Side-chain changes in a minibinder against a STAS/SEC14 domain protein

The target is a STAS/SEC14 domain-containing protein from Flavobacteriaceae. The site is mostly helical, with nonpolar side chains bordered by charged and polar ones. The binder is a 64-residue miniprotein with three helices.

Target sequence: MPNKIEHTVYPEYIEITMYGTILPSVEKAEALQRWSKILDLCKKENRKKVLAVSHFEGVYQIDTSFNLVENAGKLGWDHSYKLALVVEDKERFLRLMFIETAMIQYGYEMKLFDKKRAAIKWLLE

Starting binder: DEELLKRIEALIKKILEEEKENNIDIQEMFEDPDMKELKKLMKKYIKKKRKERKKKKKKKKKKK

Backbone model:
Amino acid sequence: MPNKIEHTVYPEYIEITMYGTILPSVEKAEALQRWSKILDLCKKENRKKVLAVSHFEGVYQIDTSFNLVENAGKLGWDHSYKLALVVEDKERFLRLMFIETAMIQYGYEMKLFDKKRAAIKWLLE
Amino acid sequence: DEELLKRIEALIKKILEEEKENNIDIQEMFEDPDMKELKKLMKKYIKKKRKERKKKKKKKKKKK
Repeated sequence: MPNKIEHTVYPEYIEITMYGTILPSVEKAEALQRWSKILDLCKKENRKKVLAVSHFEGVYQIDTSFNLVENAGKLGWDHSYKLALVVEDKERFLRLMFIETAMIQYGYEMKLFDKKRAAIKWLLE
Repeated sequence: DEELLKRIEALIKKILEEEKENNIDIQEMFEDPDMKELKKLMKKYIKKKRKERKKKKKKKKKKK
């Protein structure tokens, strides 16, 4: 099944929903390309508050997560963006805490959630 | 470096086993000592990797 991104624009934020499967051989390039597309959508719709809902299958290697965060600025993700990432799968949640931890250390505003309603509440605070 | 990563992976596996065996919501696990330790180790690992990347960039500049 090919990777897929859907979006809905709300008055105060943009909702991005992601589907796909992590392929180990290309996971770094895929992650960079996908988040580049997400950022392009945020710019097009003029929204800096981002609700990202992930339905991806599989887990990234830790090095992939670090690579993504280290390159966030190059993609155009600056410190004015606020990201709420929703992941229902328990293992993916735990492993994505690595991205949350890294994003915070790089000075970005990001938080991980397992429920969409909690994410929206935090995002709009 | 590699030992810290092994500790992180071991904690993730331990937490997942606890969740499966006890059917615990992950939100209820945030106060769990293993979850707190996991966050601490992830912080340490990322801080170390950032330091290494800074040294790499510095060496690249001096080489050029």

At the start, binder helix 1 touches the target's Ile62, Lys90, Glu91, Leu94 and Arg95. Helix 2 lies near Phe93 and Asp114, and helix 3 runs across Met97, Phe98 and Thr101 toward Phe66 and Glu70. Throughout, residues named with numbers of 62 or above are the target's, and the rest are the binder's. All structures and outcomes here are computed rather than measured, and may be mistaken. Each round modifies the current lead, the best design so far.

1. As a result of M35V, predicted affinity increases. In helix 3, Met35 touches the target's Leu94 and Met97, whereas the shorter valine touches only Met97. Binder Met29 now meets Leu94, and the Ile24 backbone gains a hydrogen bond to Lys90, so the smaller side chain may let its neighbors settle better. This variant becomes the lead.

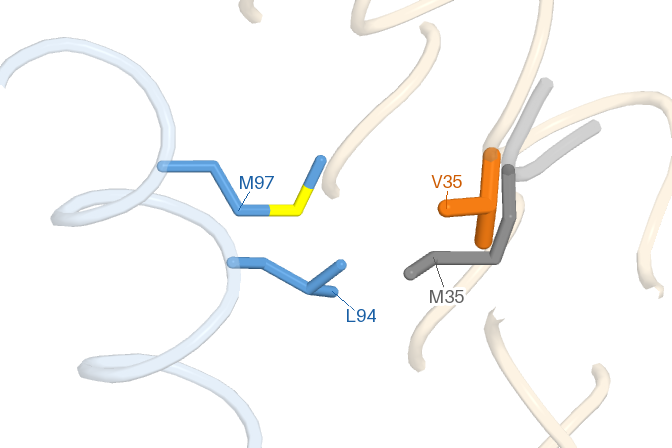
M35V beside target Leu94 and Met97, with the old side chain in gray, the new one in orange and target residues in blue. These views use one predicted model apiece and draw its polar contacts as dashes; only those that persist from model to model count as bonds in the text.

2. In the F30E/Y45A/R50A variant, modelled binding is weaker than in the current lead. Glu30 in helix 2 gives up the contact with target Phe93. In helix 3, the alanines lose most of Tyr45's packing against Ile62 and Phe98 and Arg50's against Phe66 and Tyr106, along with the arginine's hydrogen bond to the Gln105 backbone. Any of these losses could contribute.

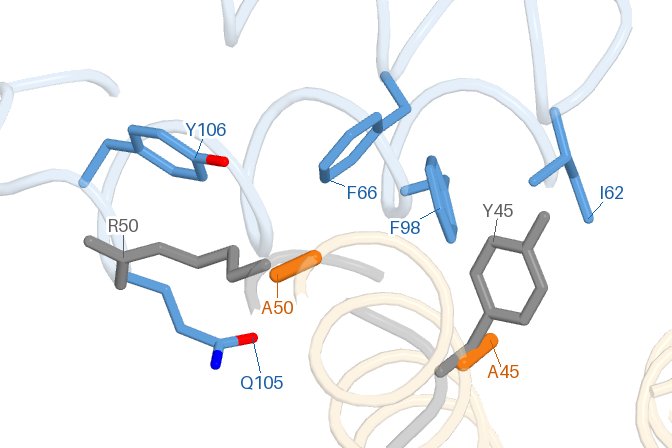
R50A and Y45A with target Ile62, Phe66, Phe98, Gln105 and Tyr106.

3. Compared with the lead, I12M/K43R is predicted to bind less well. Met12 in helix 1 adds target Ile62 and Leu94 to the isoleucine's contact with Arg95. Arg43, however, only grazes Thr101 and Gln105, where lysine had packing and a backbone hydrogen bond. The wider reach at position 12 brings no net benefit in this pair.

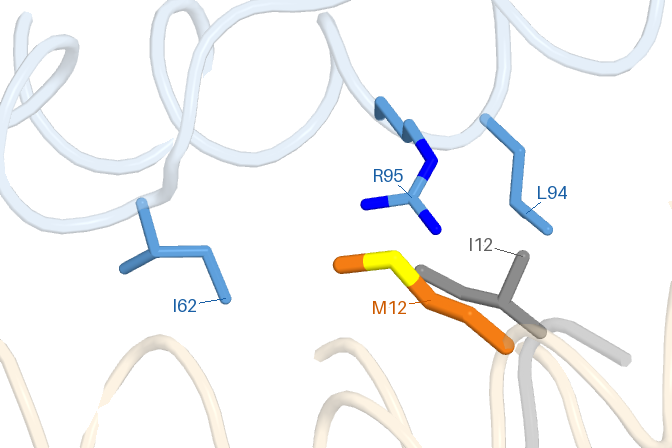
I12M with target Ile62, Leu94 and Arg95.

4. With F30V/K57R introduced, computed affinity rises. Valine keeps the nonpolar contact with target Phe93 using less bulk, while binder Ile26 gains Glu88 and Val35 gains Leu94. Neither residue at position 57, late in helix 3, makes a lasting contact. A closer fit around helix 2 is plausible, but the changes are not separated, and both carry forward.

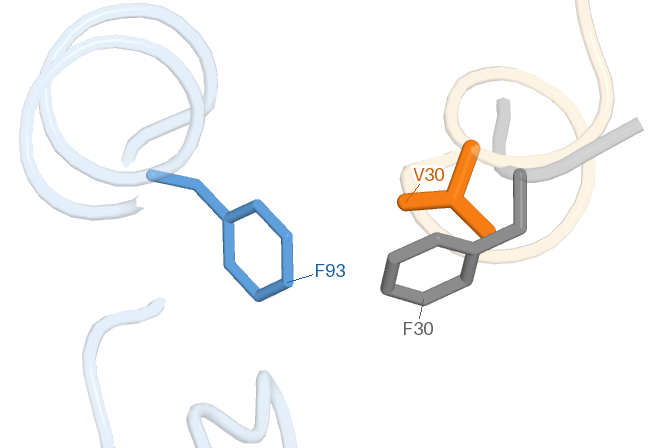
F30V beside target Phe93.

5. In the prediction, E19W/K39H/I46H appears to compromise binding severely. Trp19 in helix 1 reaches target Leu94, and His39 in helix 3 moves from Met97 to Phe98 and Thr101, hydrogen bonding to the latter. Ile46 had fitted among Phe98, Thr101, Ala102 and Gln105, but histidine touches only Phe66 and Phe98. A polar ring may suit that largely nonpolar patch poorly.

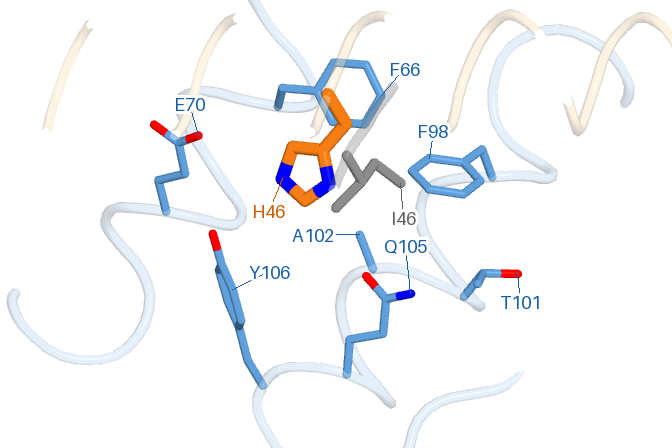
I46H with target residues including Phe66, Phe98, Thr101, Ala102 and Gln105.

6. As a result of V35W/K49W, expected affinity drops sharply. Trp35 retains target Leu94 and Met97, and Trp49, further along helix 3, adds Glu70 to Phe66. Meanwhile, helix 2 loses its hydrogen bond from Gln27 to Asp114 and its contacts with Glu88 and, through Val30, Phe93. The two large rings may push the binder out of position.

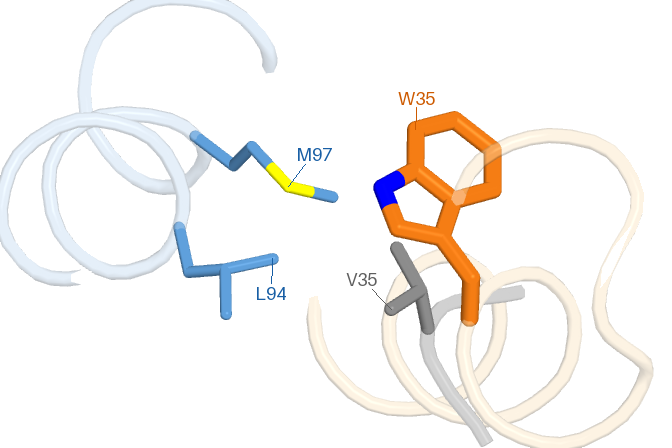
V35W beside target Leu94 and Met97.

7. In the L5F/Y45K/R50M variant, predicted binding is about as strong as in the lead. Phe5 in helix 1 extends from target Ile62 to Asp63 and Phe66, and binder Glu9 gains a hydrogen bond to the Ile62 backbone. Lys45 loses the tyrosine's packing, and Met50 keeps only Tyr106. Gains on helix 1 may offset losses on helix 3. The lead stays unchanged.

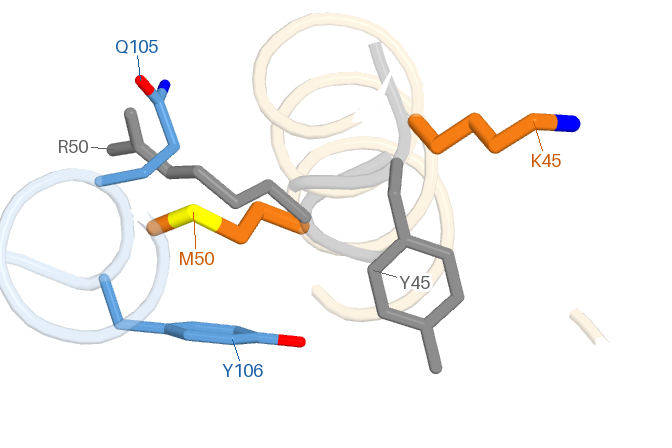
R50M and Y45K near target Gln105 and Tyr106, with the old binder laid onto the new pose.

8. Against the current lead, Y45E comes out worse in modelled affinity. Tyrosine covers the target's Ile62 and Phe98, whereas glutamate finds no stable partner, and helix 2 also loses contacts. This single change suggests that the ring's nonpolar packing is useful, although round 7 indicates that its loss can be tolerated alongside other changes.

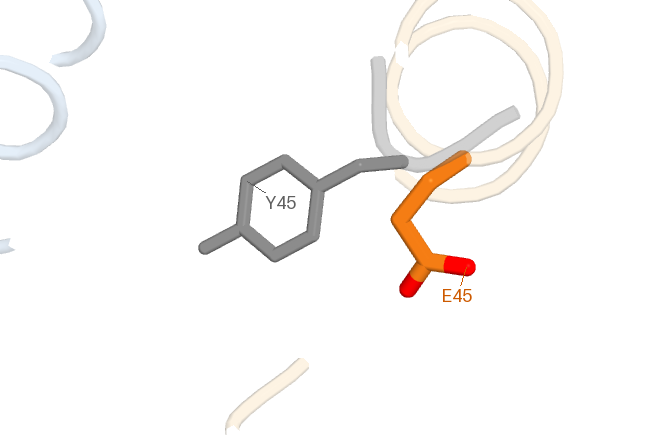
Y45E, with the old binder laid onto the new pose and no target residue close enough to be drawn.

9. With L38F/K49E introduced, predicted affinity falls steeply. In helix 3, Phe38 rests on target Leu94 and Met97, where leucine only brushed Leu94. Glu49 still touches Phe66 but brings a negative charge near Asp63, and the Ile24 hydrogen bond to Lys90 disappears. Repulsion, crowding or both could be responsible.

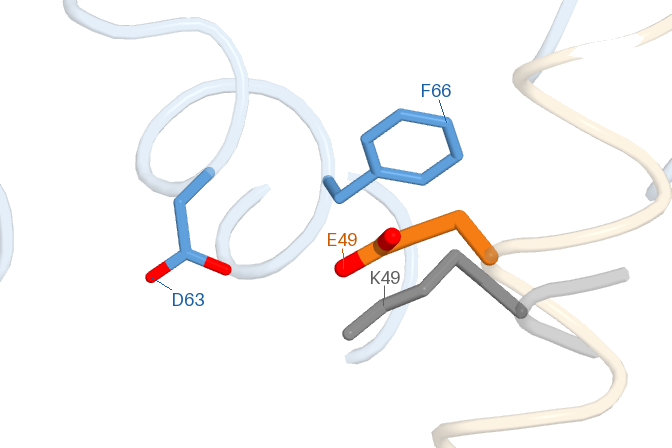
K49E beside target Asp63 and Phe66.

10. By computation, K43R appears to be neutral and is not kept. Like lysine, arginine lies against target Thr101 and preserves the backbone hydrogen bond with Gln105. This points toward I12M as the liability in round 3, though the lead has changed since then.

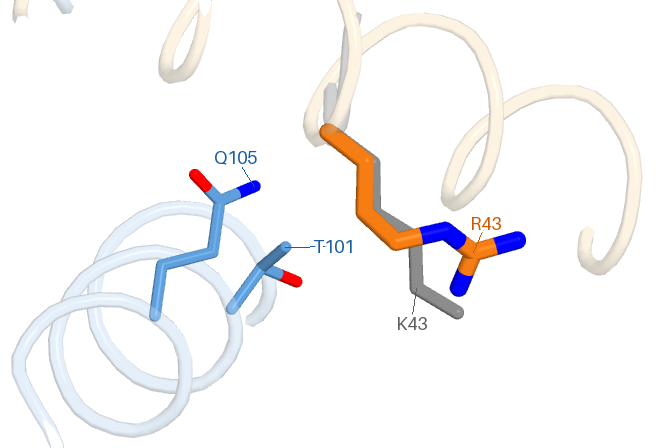
K43R beside target Thr101 and Gln105.

11. As a result of N23Q/Q27R/V30T, modelled affinity decreases. Arg27 replaces a hydrogen bond to target Asp114 with a salt bridge, but also approaches the positive Lys115. The more polar Thr30 leaves Phe93, and Gln23 in the loop loses a faint contact with Lys90. The salt bridge apparently cannot make up for these drawbacks and the loss of Ile24's hydrogen bond.

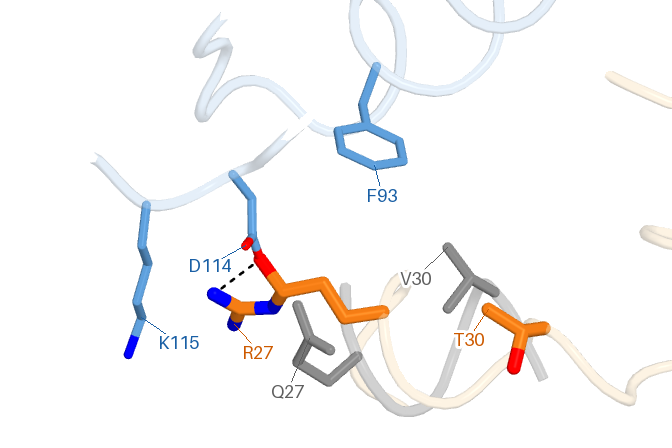
Q27R and V30T with target Phe93, Asp114 and Lys115.

12. In the I24L variant, computed binding matches that of the lead, which is retained. This loop residue hydrogen bonds to target Lys90 through its backbone, so exchanging similar side chains can leave the interaction intact.

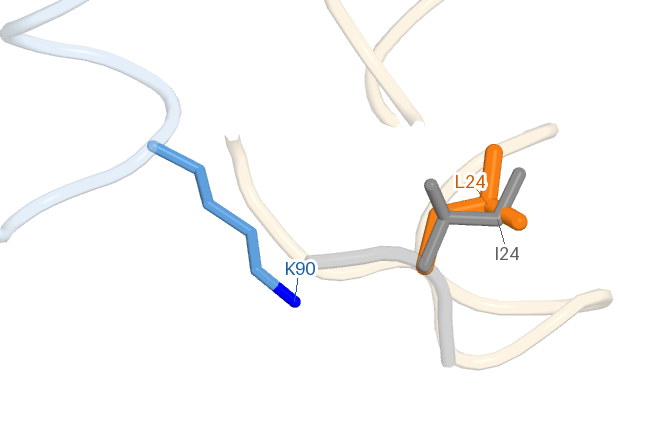
I24L beside target Lys90.

13. Relative to the lead, L5N/L16F/I46T is predicted to bind more weakly. In helix 1, polar Asn5 nearly loses target Ile62, and Phe16 keeps Lys90 and Glu91 but loses Leu94. Thr46 gives up Phe98 and Thr101 while gaining Phe66. Each change sacrifices nonpolar packing, so none can be singled out.

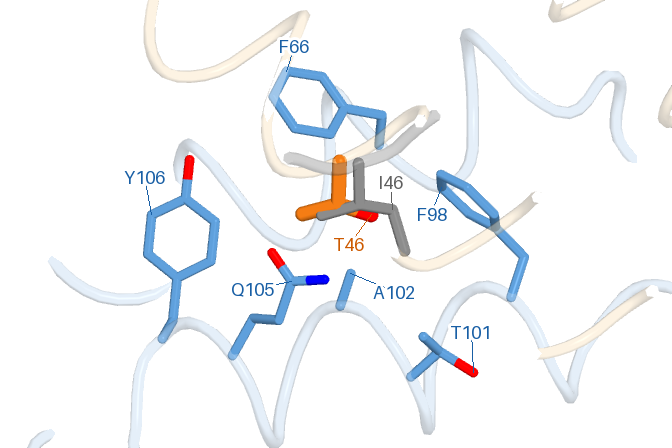
I46T with target Phe66, Phe98, Thr101, Ala102, Gln105 and Tyr106.

14. With E19V/N23G/R57K introduced, expected affinity falls. Val19 lies against target Lys90, which glutamate only skimmed, while neither Gly23 nor Lys57 holds a contact. Binder Ile24 loses its hydrogen bond to Lys90, and Asp25 moves near the like-charged Asp114. A rearranged loop may account for the decline.

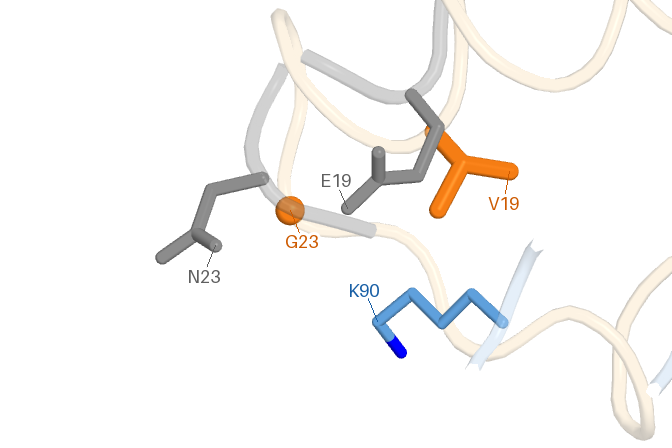
E19V and N23G near target Lys90.

15. In the model, N23G alone appears to leave binding unchanged and is not adopted. It removes only a marginal contact with target Lys90, and binder Arg53 gains a salt bridge to Asp63. The decline in round 14 therefore probably involves E19V, R57K or the combination.

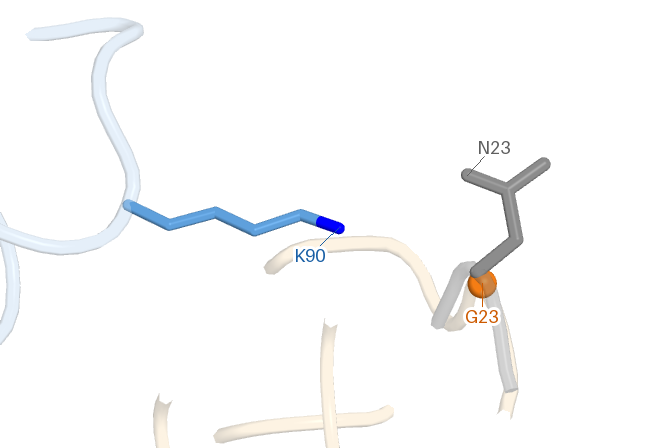
N23G near target Lys90.

16. As a result of R53K, predicted affinity holds, and the lead stands. Both residues at this helix 3 position lie against target Phe66 and Glu70 and form a salt bridge with Glu70. A long, positive side chain of either kind seems sufficient.

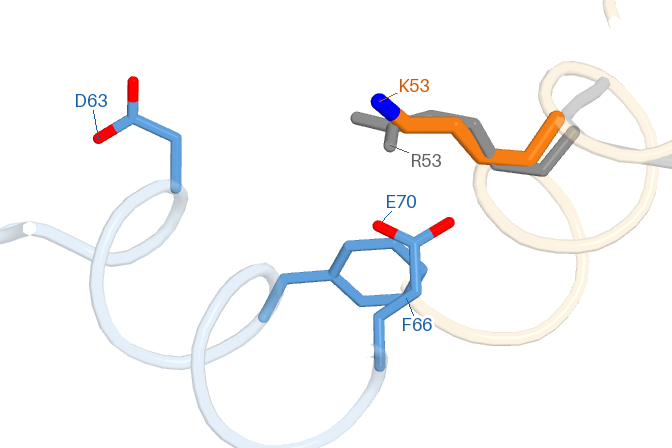
R53K with target Asp63, Phe66 and Glu70.

17. In the E19A/V35T/K43E variant, modelled binding is stronger than in the current lead. Ala19 still only brushes target Lys90, and Thr35 keeps Met97 but loses Leu94. Despite the charge reversal, Glu43 preserves the Thr101 contact and the backbone hydrogen bond with Gln105. These contacts do not explain the gain. All three changes carry forward.

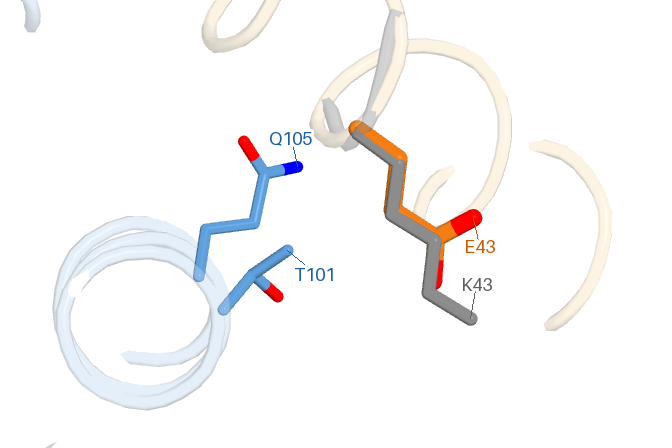
K43E beside target Thr101 and Gln105.

The best design overall is that of round 17, which differs from the start by E19A/F30V/M35T/K43E/K57R. It is predicted to bind far better than the starting binder, with a confidently modelled interface.

Final binder: DEELLKRIEALIKKILEEAKENNIDIQEMVEDPDTKELKKLMEKYIKKKRKERKKKRKKKKKKK

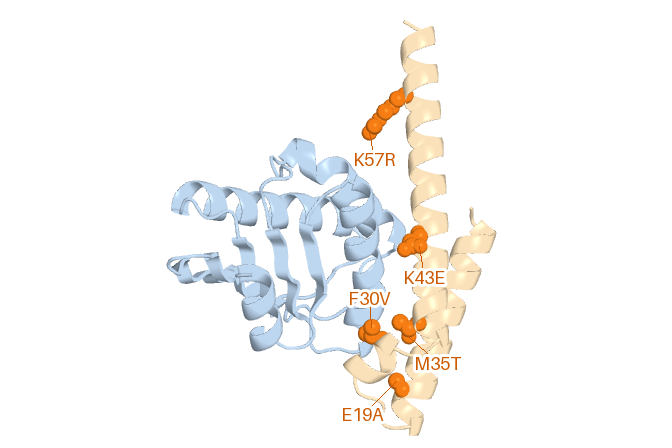
The final complex, with the target in pale blue, the binder in pale orange and the side chains that differ from the start as orange spheres.

For this target, the predictions favor nonpolar coverage of the surface formed by Ile62, Phe93, Leu94, Met97 and Phe98. On the binder, Met42, Tyr45 and Ile46 meet Phe98, Leu5 and Ile8 meet Ile62, and Ile15 and Met29 meet Leu94. Compact side chains fare best at binder positions 30 and 35: valine against Phe93, and valine or threonine against Met97. Only M35V shows a predicted benefit in isolation.

Around this core, the models favor positive side chains facing the target's Asp63 and Glu70. Arginine or lysine serves at binder position 53, and in the final model Arg57 also pairs with Glu70, although it lies near Lys74. The best design keeps hydrogen bonds from the Ile24 backbone to Lys90, from Gln27 to Asp114 and from Arg50 to the Gln105 backbone. Binder positions 23, 24 and 43 tolerate the substitutions tested singly.

The predictions argue against glutamate at binder position 45. Less certainly, since these changes came in combinations, they disfavor polar residues at 30 and 46, large rings at 35 and 38, and a negative charge at 49 near target Asp63. An added contact seems to help little when it displaces others elsewhere in the interface.